Researcher: The target is a bacterial ribose 5-phosphate isomerase B, an enzyme of sugar phosphate metabolism. The site is a mostly helical patch of its surface, and the binder is a nanobody.

The target sequence is MKIALGCDHIVTEIKDEVHQYLLSLGHEVIDCGTHDKERTHYPIYALKVAQHVANHSVERGIVICGTGVGISVSATKVKGTRVVLTRDAYTARMAREKYDANVLGMGGRIVGMGLMQEIIDTFLATKYTEKNTKFIQSIEQLETHKDVPQLEIFDEYLQRWEAGHYTDS

The starting design is QVQLVESGGGLVQAGGSLRLSCAASGSTSSIVNMGWYRQAPGKERELVAAIHLKFDATYYADSVKGRFTISRDNAKNTVYLQMNSLKPEDTAVYYCAASVRGEAGLYWGQGTQVTVSS

This is the structural model for those sequences.
Amino acid sequence: MKIALGCDHIVTEIKDEVHQYLLSLGHEVIDCGTHDKERTHYPIYALKVAQHVANHSVERGIVICGTGVGISVSATKVKGTRVVLTRDAYTARMAREKYDANVLGMGGRIVGMGLMQEIIDTFLATKYTEKNTKFIQSIEQLETHKDVPQLEIFDEYLQRWEAGHYTDS
Amino acid sequence: QVQLVESGGGLVQAGGSLRLSCAASGSTSSIVNMGWYRQAPGKERELVAAIHLKFDATYYADSVKGRFTISRDNAKNTVYLQMNSLKPEDTAVYYCAASVRGEAGLYWGQGTQVTVSS
Repeated sequence: MKIALGCDHIVTEIKDEVHQYLLSLGHEVIDCGTHDKERTHYPIYALKVAQHVANHSVERGIVICGTGVGISVSATKVKGTRVVLTRDAYTARMAREKYDANVLGMGGRIVGMGLMQEIIDTFLATKYTEKNTKFIQSIEQLETHKDVPQLEIFDEYLQRWEAGHYTDS
Repeated sequence: QVQLVESGGGLVQAGGSLRLSCAASGSTSSIVNMGWYRQAPGKERELVAAIHLKFDATYYADSVKGRFTISRDNAKNTVYLQMNSLKPEDTAVYYCAASVRGEAGLYWGQGTQVTVSS
């Protein structure tokens, strides 16, 4: 499965462990960063992951920050995403079955790697039931989203990125 | 702790078949997935096939799809790689690997040589 993965600087090492876990299962991973522990801003990485999901270059996104809240809230602002923030596998399964969730948010300071792996496994393995489409559409009608945002909204960070202050693989 | 032991490697002619086995022992109840990697001389180790032991989800590298099949016997904590229609480019050391719940990295077997002659 093609997966986009992103995090802020708080949980870079946790994201790297998740990256290796996904690779061990044969998934194709786009690591959107961040790649070091230098302070950065989680909406950038939420946008990078969400762009891949919204443009269908990946099937799923995974976003991680300290609590998962900020990066998940940011990702849900991007048109075409259906984001779930969860700390348990049951909620991940329900989000897939009933909401057709395409982005998983988690807090790297909230859940340990064992539970995180279980949440990921459930999120990636669970199929949408195809029975709640009208409900999902009604949810999407409550929100007015602009087109998929462009990274230029973060011009200062993009300039630092090109100068080698941040890395993306 | 988990120990992995491969068997079934050897010399085979192109178009032939081999079946690799990987037996796991130790704390096997915590194994999440098992897979086969291979490394040809001068090449990086690459994932060939993997299986998730809870969901039975399988992965195959594009170079082996339709020729190789991963399977398991949970009663024996063993995974198999059935290799059919072997090609000289399949020549490598094949390693069994396992991921364990909550641990970083992989456990590795010692490797078994597969040599496909033309």

Modeller: Numbering runs sequentially along each chain, without an antibody scheme. The site includes the target's helical residues from Glu17 to Leu25 and from Met113 to Ala125, plus Gly26 in a loop. All structures and binding outcomes here are computed, and none is measured.

Researcher: The first variant combines N33D in CDR1 with A50L in CDR2. The binder's Asn33 hydrogen-bonds to the target's Ser24, and both it and Ala50 touch the target's Leu25. What happens?

Modeller: The modelled interaction gets weaker, so the starting sequence remains the working design. The variant cannot be placed reliably, leaving its contacts unknown. A new charge or extra bulk beside Leu25 could be responsible.

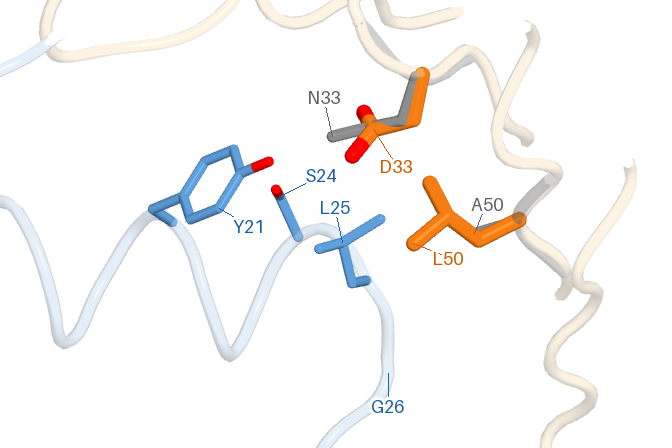
N33D and A50L are overlaid on the earlier pose near target Tyr21, Ser24, Leu25 and Gly26, with old side chains gray, new ones orange and target residues blue. Here and below, any dashes link polar atoms that lie close in one sampled model; the description keeps to bonds found in a majority of the models.

Researcher: What about K54L in CDR2 with A104I in CDR3? Lys54 grazes the target's Glu118, and Ala104 rests against its Glu17.

Modeller: The pair is predicted to be deleterious, and the binding geometry is uncertain. Losing a positive charge near Glu118 might matter, as might the larger isoleucine, but the effects cannot be separated.

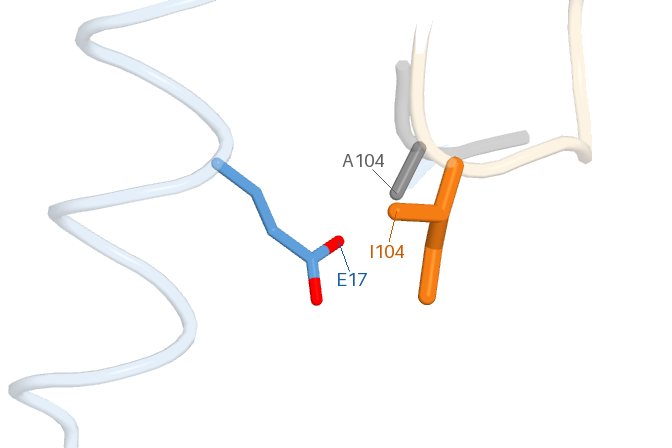
A104I is superimposed on the earlier pose beside target Glu17.

Researcher: Val32, in CDR1, lies against the target's Tyr21. How does V32A fare?

Modeller: It is predicted to destabilize the complex. No dependable pose emerges, but alanine lacks valine's branches and probably covers too little of the aromatic ring.

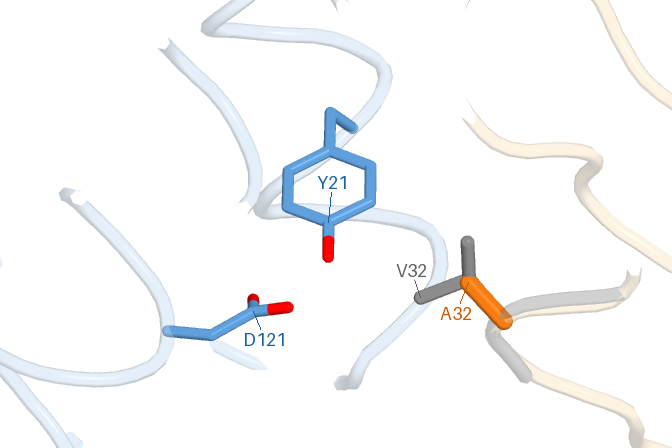
V32A is shown on the earlier pose with target Tyr21 and Asp121.

Researcher: Phe55, in CDR2, leans on the target's Asp121. What does F55L do?

Modeller: This edit is predicted to be harmful, with the new contacts unresolved. Leucine is also hydrophobic, so I infer that the ring's size or flat shape matters against this helix.

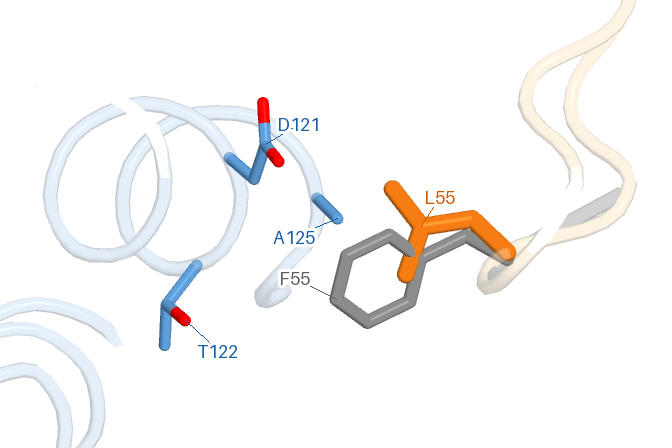
F55L is overlaid on the earlier pose near target Asp121, Thr122 and Ala125.

Researcher: Arg101, in CDR3, touches the target's Gly114 and hydrogen-bonds to its backbone. And with R101F?

Modeller: The modelled interaction weakens, and the binder's position becomes uncertain. A phenylalanine side chain cannot donate that hydrogen bond, and it has no positive charge to complement the nearby acidic residues. Either loss could explain the result.

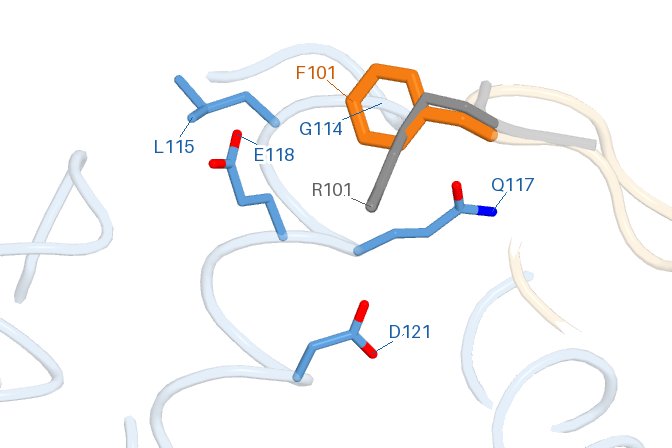
R101F is set on the earlier pose among target Gly114, Leu115, Gln117, Glu118 and Asp121.

Researcher: Suppose V32W comes with S99L. Val32 meets the target's Tyr21, while Ser99 in CDR3 only brushes Tyr21 and Ser24.

Modeller: Together they are predicted to destabilize the complex, and no trustworthy arrangement results. Both add bulk near the same tyrosine, so crowding is plausible, though neither edit can be singled out.

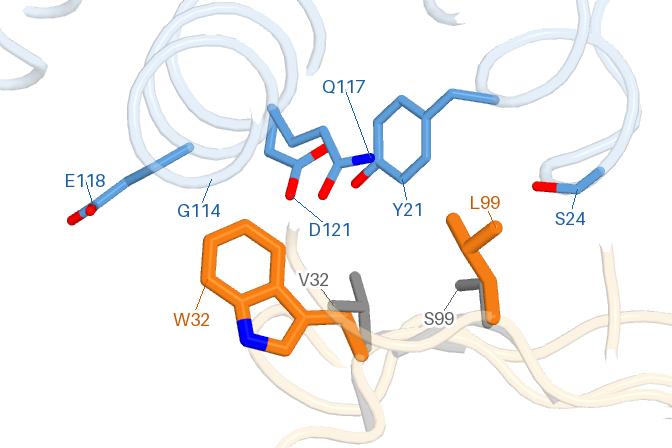
V32W and S99L appear with target Tyr21, Ser24, Gly114, Gln117, Glu118 and Asp121.

Researcher: How about R101T with A104E? Arg101 bonds to the backbone of the target's Gly114, and Ala104 contacts its Glu17.

Modeller: The combination is predicted to be deleterious. Its contacts are unclear, but threonine is probably too short to replace arginine, and the new glutamate may repel Glu17. Both edits make the binder more negative opposite an acidic surface.

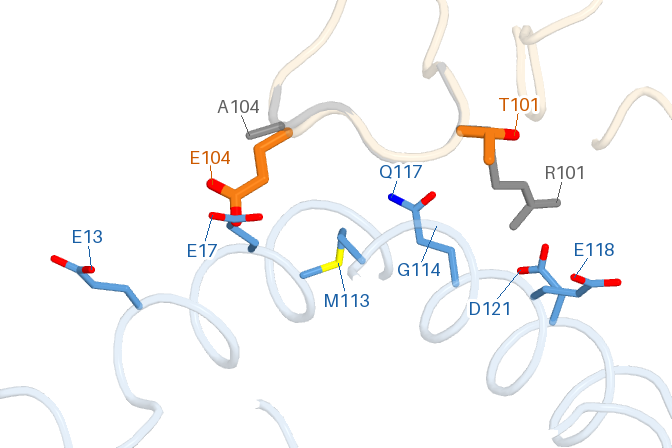
R101T and A104E are overlaid on the earlier pose near target Glu13, Glu17, Met113, Gly114, Gln117, Glu118 and Asp121.

Researcher: And S99K alone, replacing the serine that skims the target's Tyr21 and Ser24?

Modeller: That is predicted to be harmful, without a reliable pose. A long, charged side chain may fit poorly here, so even a position with little contact can be sensitive.

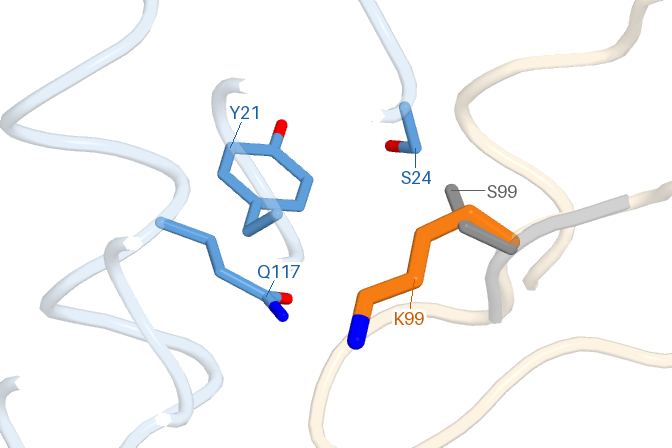
S99K is superimposed on the earlier pose with target Tyr21, Ser24 and Gln117.

Researcher: Take V32F, F55H and R101K together. The original residues meet the target's Tyr21, Asp121 and Gly114, respectively.

Modeller: The modelled interaction gets weaker, and the docking is uncertain. Histidine keeps a ring and lysine keeps the charge, but those similarities do not suffice in this combination. Phenylalanine might also be too large at position 32.

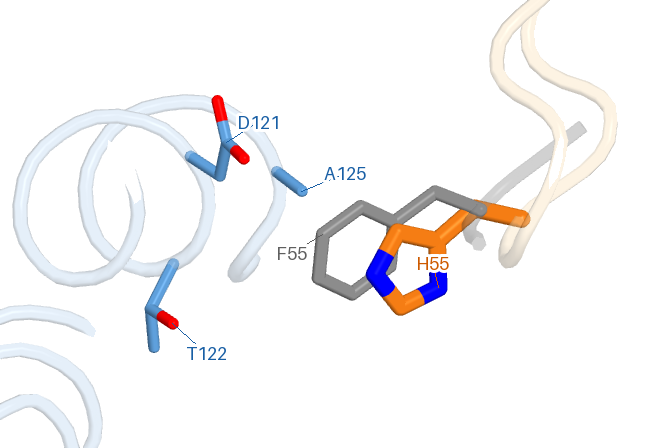
F55H is shown on the earlier pose beside target Asp121, Thr122 and Ala125.

Researcher: What of T28V, N33A and F55G? Thr28, in CDR1, has no lasting target contact. Asn33 engages the target's Ser24 and Leu25, and Phe55 its Asp121.

Modeller: This set is predicted to destabilize the complex and cannot be positioned with confidence. Removing the ring at 55 is a plausible cause, given F55L, but the other edits may contribute.

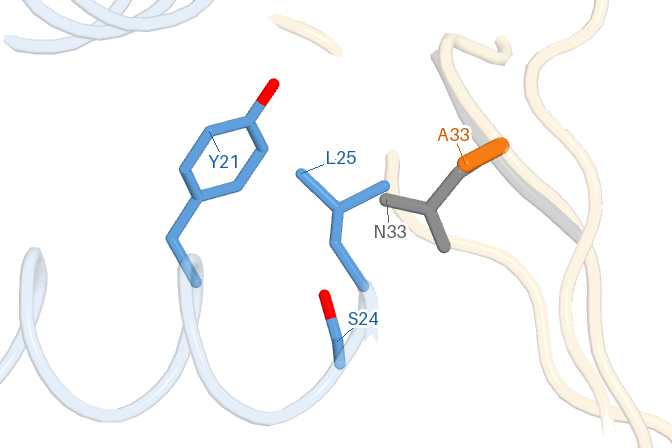
N33A is overlaid on the earlier pose near target Tyr21, Ser24 and Leu25.

Researcher: Ala50 sits against the target's Leu25. What does A50M do by itself?

Modeller: It is predicted to be deleterious, and where the methionine would sit is unsettled. Leucine at 50 also belongs to a weaker variant, which suggests there is room only for a small side chain.

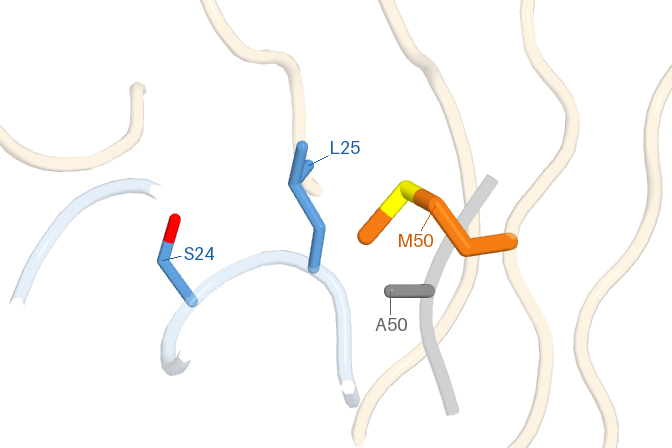
A50M appears with target Ser24 and Leu25.

Researcher: Consider N33D, Y59L and L106E. Asn33 contacts the target's Ser24 and Leu25, Tyr59 in CDR2 lies over Leu25 and Gly26, and Leu106 in CDR3 just reaches Ser24.

Modeller: These edits are predicted to be harmful as a group, and they give no firm pose. Adding acidic groups while removing an aromatic ring may disturb the fit around the end of that helix. The starting sequence is still the working design.

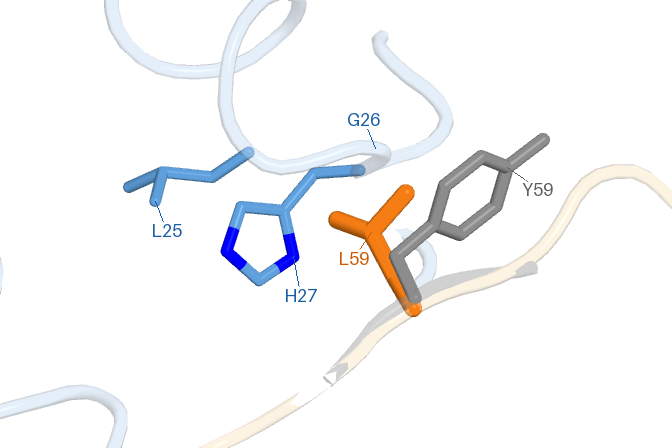
Y59L is set on the earlier pose near target Leu25, Gly26 and His27.

Researcher: What about V32I, at the valine that touches the target's Tyr21?

Modeller: The modelled interaction gets stronger, and this becomes the working design. Ile32 keeps the Tyr21 contact and also reaches the target's Gln117. One extra carbon on a branched side chain seems to fill space that alanine leaves empty and aromatic rings may overfill.

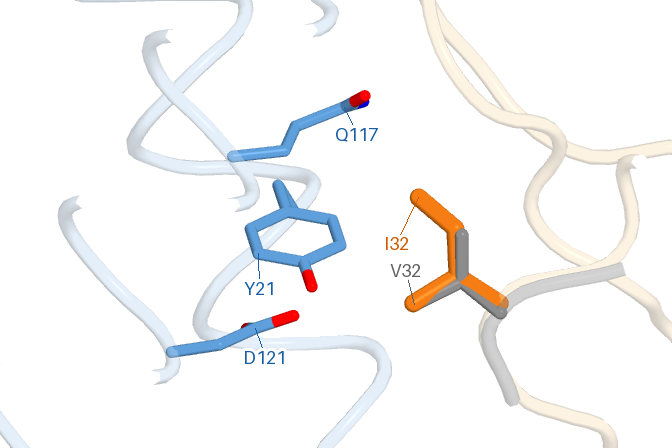
V32I appears with target Tyr21, Gln117 and Asp121.

Researcher: On that background, what do T28I, A57I and S99N do? Neither Thr28 nor Ala57, in CDR2, holds a steady target contact, while Ser99 now rests on the target's Tyr21.

Modeller: They are predicted to stabilize the complex greatly, and all are carried forward. Ile57 reaches the target's Ala125, while Ile28 still has no persistent contact. Asn99 stays against Tyr21 and hydrogen-bonds to the target's Ser24, and the binder's Asn33 loses its bond to that serine.

A compact amide may suit position 99 because it can bond where leucine cannot, without lysine's length or charge. The hydrophobic contact at 57 may help too, so the credit belongs to the set.

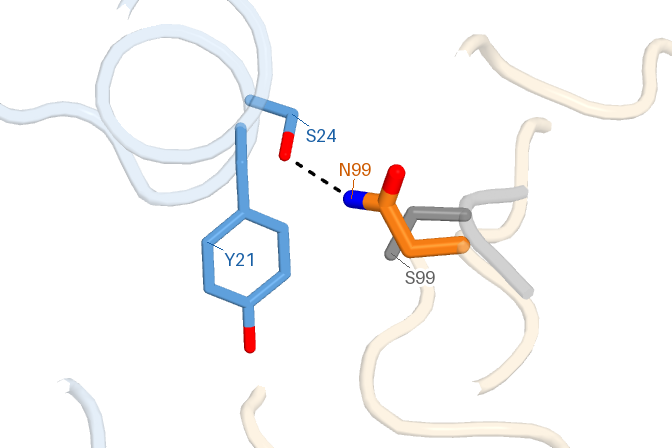
S99N is shown with target Tyr21 and Ser24.

Researcher: And if N33S and A104V are added? Asn33 now contacts just the target's Leu25, and Ala104 still meets its Glu17.

Modeller: The pair is predicted to be beneficial and joins the working design. Ser33 only grazes Leu25, and Val104 remains against Glu17, so the contacts do not explain the gain. With Asn99 bonding to Ser24, asparagine at 33 may be dispensable. Valine's result also cautions against blaming isoleucine at 104 for the earlier loss, since that edit came with K54L.

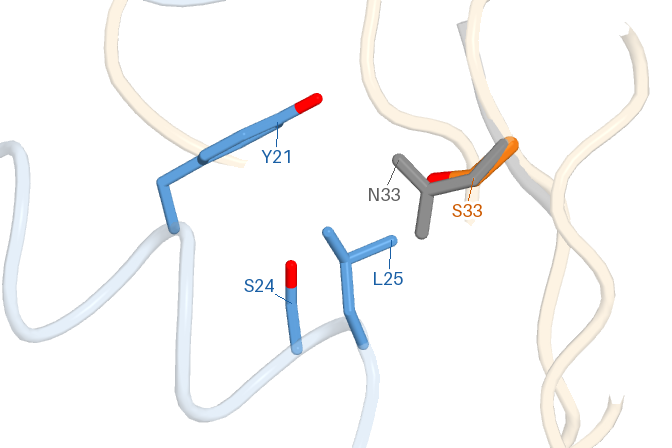
N33S is shown with target Tyr21, Ser24 and Leu25.

Researcher: Which design is best overall?

Modeller: The one carrying T28I, V32I, N33S, A57I, S99N and A104V. Its modelled interaction is far stronger than the starting design's, and its interface is predicted with confidence.

Its sequence is QVQLVESGGGLVQAGGSLRLSCAASGSISSIISMGWYRQAPGKERELVAAIHLKFDITYYADSVKGRFTISRDNAKNTVYLQMNSLKPEDTAVYYCAANVRGEVGLYWGQGTQVTVSS

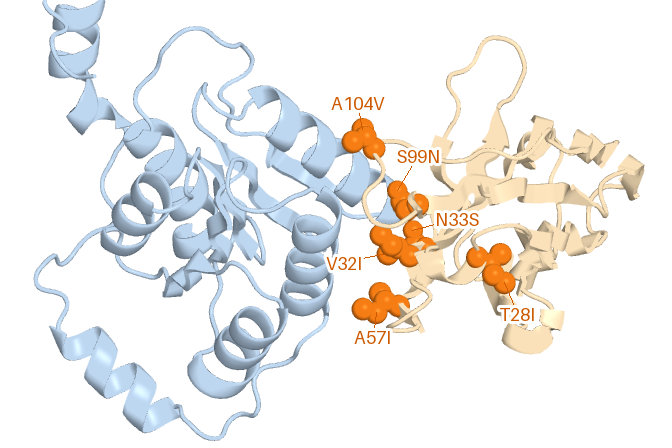
The whole final complex is shown with the target pale blue, the binder pale orange and the side chains that differ from the start as orange spheres.

Researcher: What does this target want from a binder?

Modeller: Around the target's Tyr21, the predictions favor a medium, branched hydrophobic residue, Ile32, and a compact polar one, Asn99, that also bonds to Ser24. The binder's Leu47, in the framework, and Leu106 flank that serine. A small Ala50 meets the target's Leu25, Tyr59 covers its Gly26, and Val104 lies against its Glu17.

On the other helical stretch, they favor the aromatic Phe55 across the target's Asp121, Thr122 and Ala125, with the hydrophobic Ile57 alongside. The binder's His52 hydrogen-bonds to Asp121, its long, positive Arg101 to the Gly114 backbone, and the backbone of its Gly102 and Glu103 to Gln117.

Single edits argue against alanine at 32, methionine at 50, leucine at 55, lysine at 99 and phenylalanine at 101. Large rings at 32 and added acidic residues at 33, 104 or 106 also look unfavorable, though that evidence comes only from combined edits.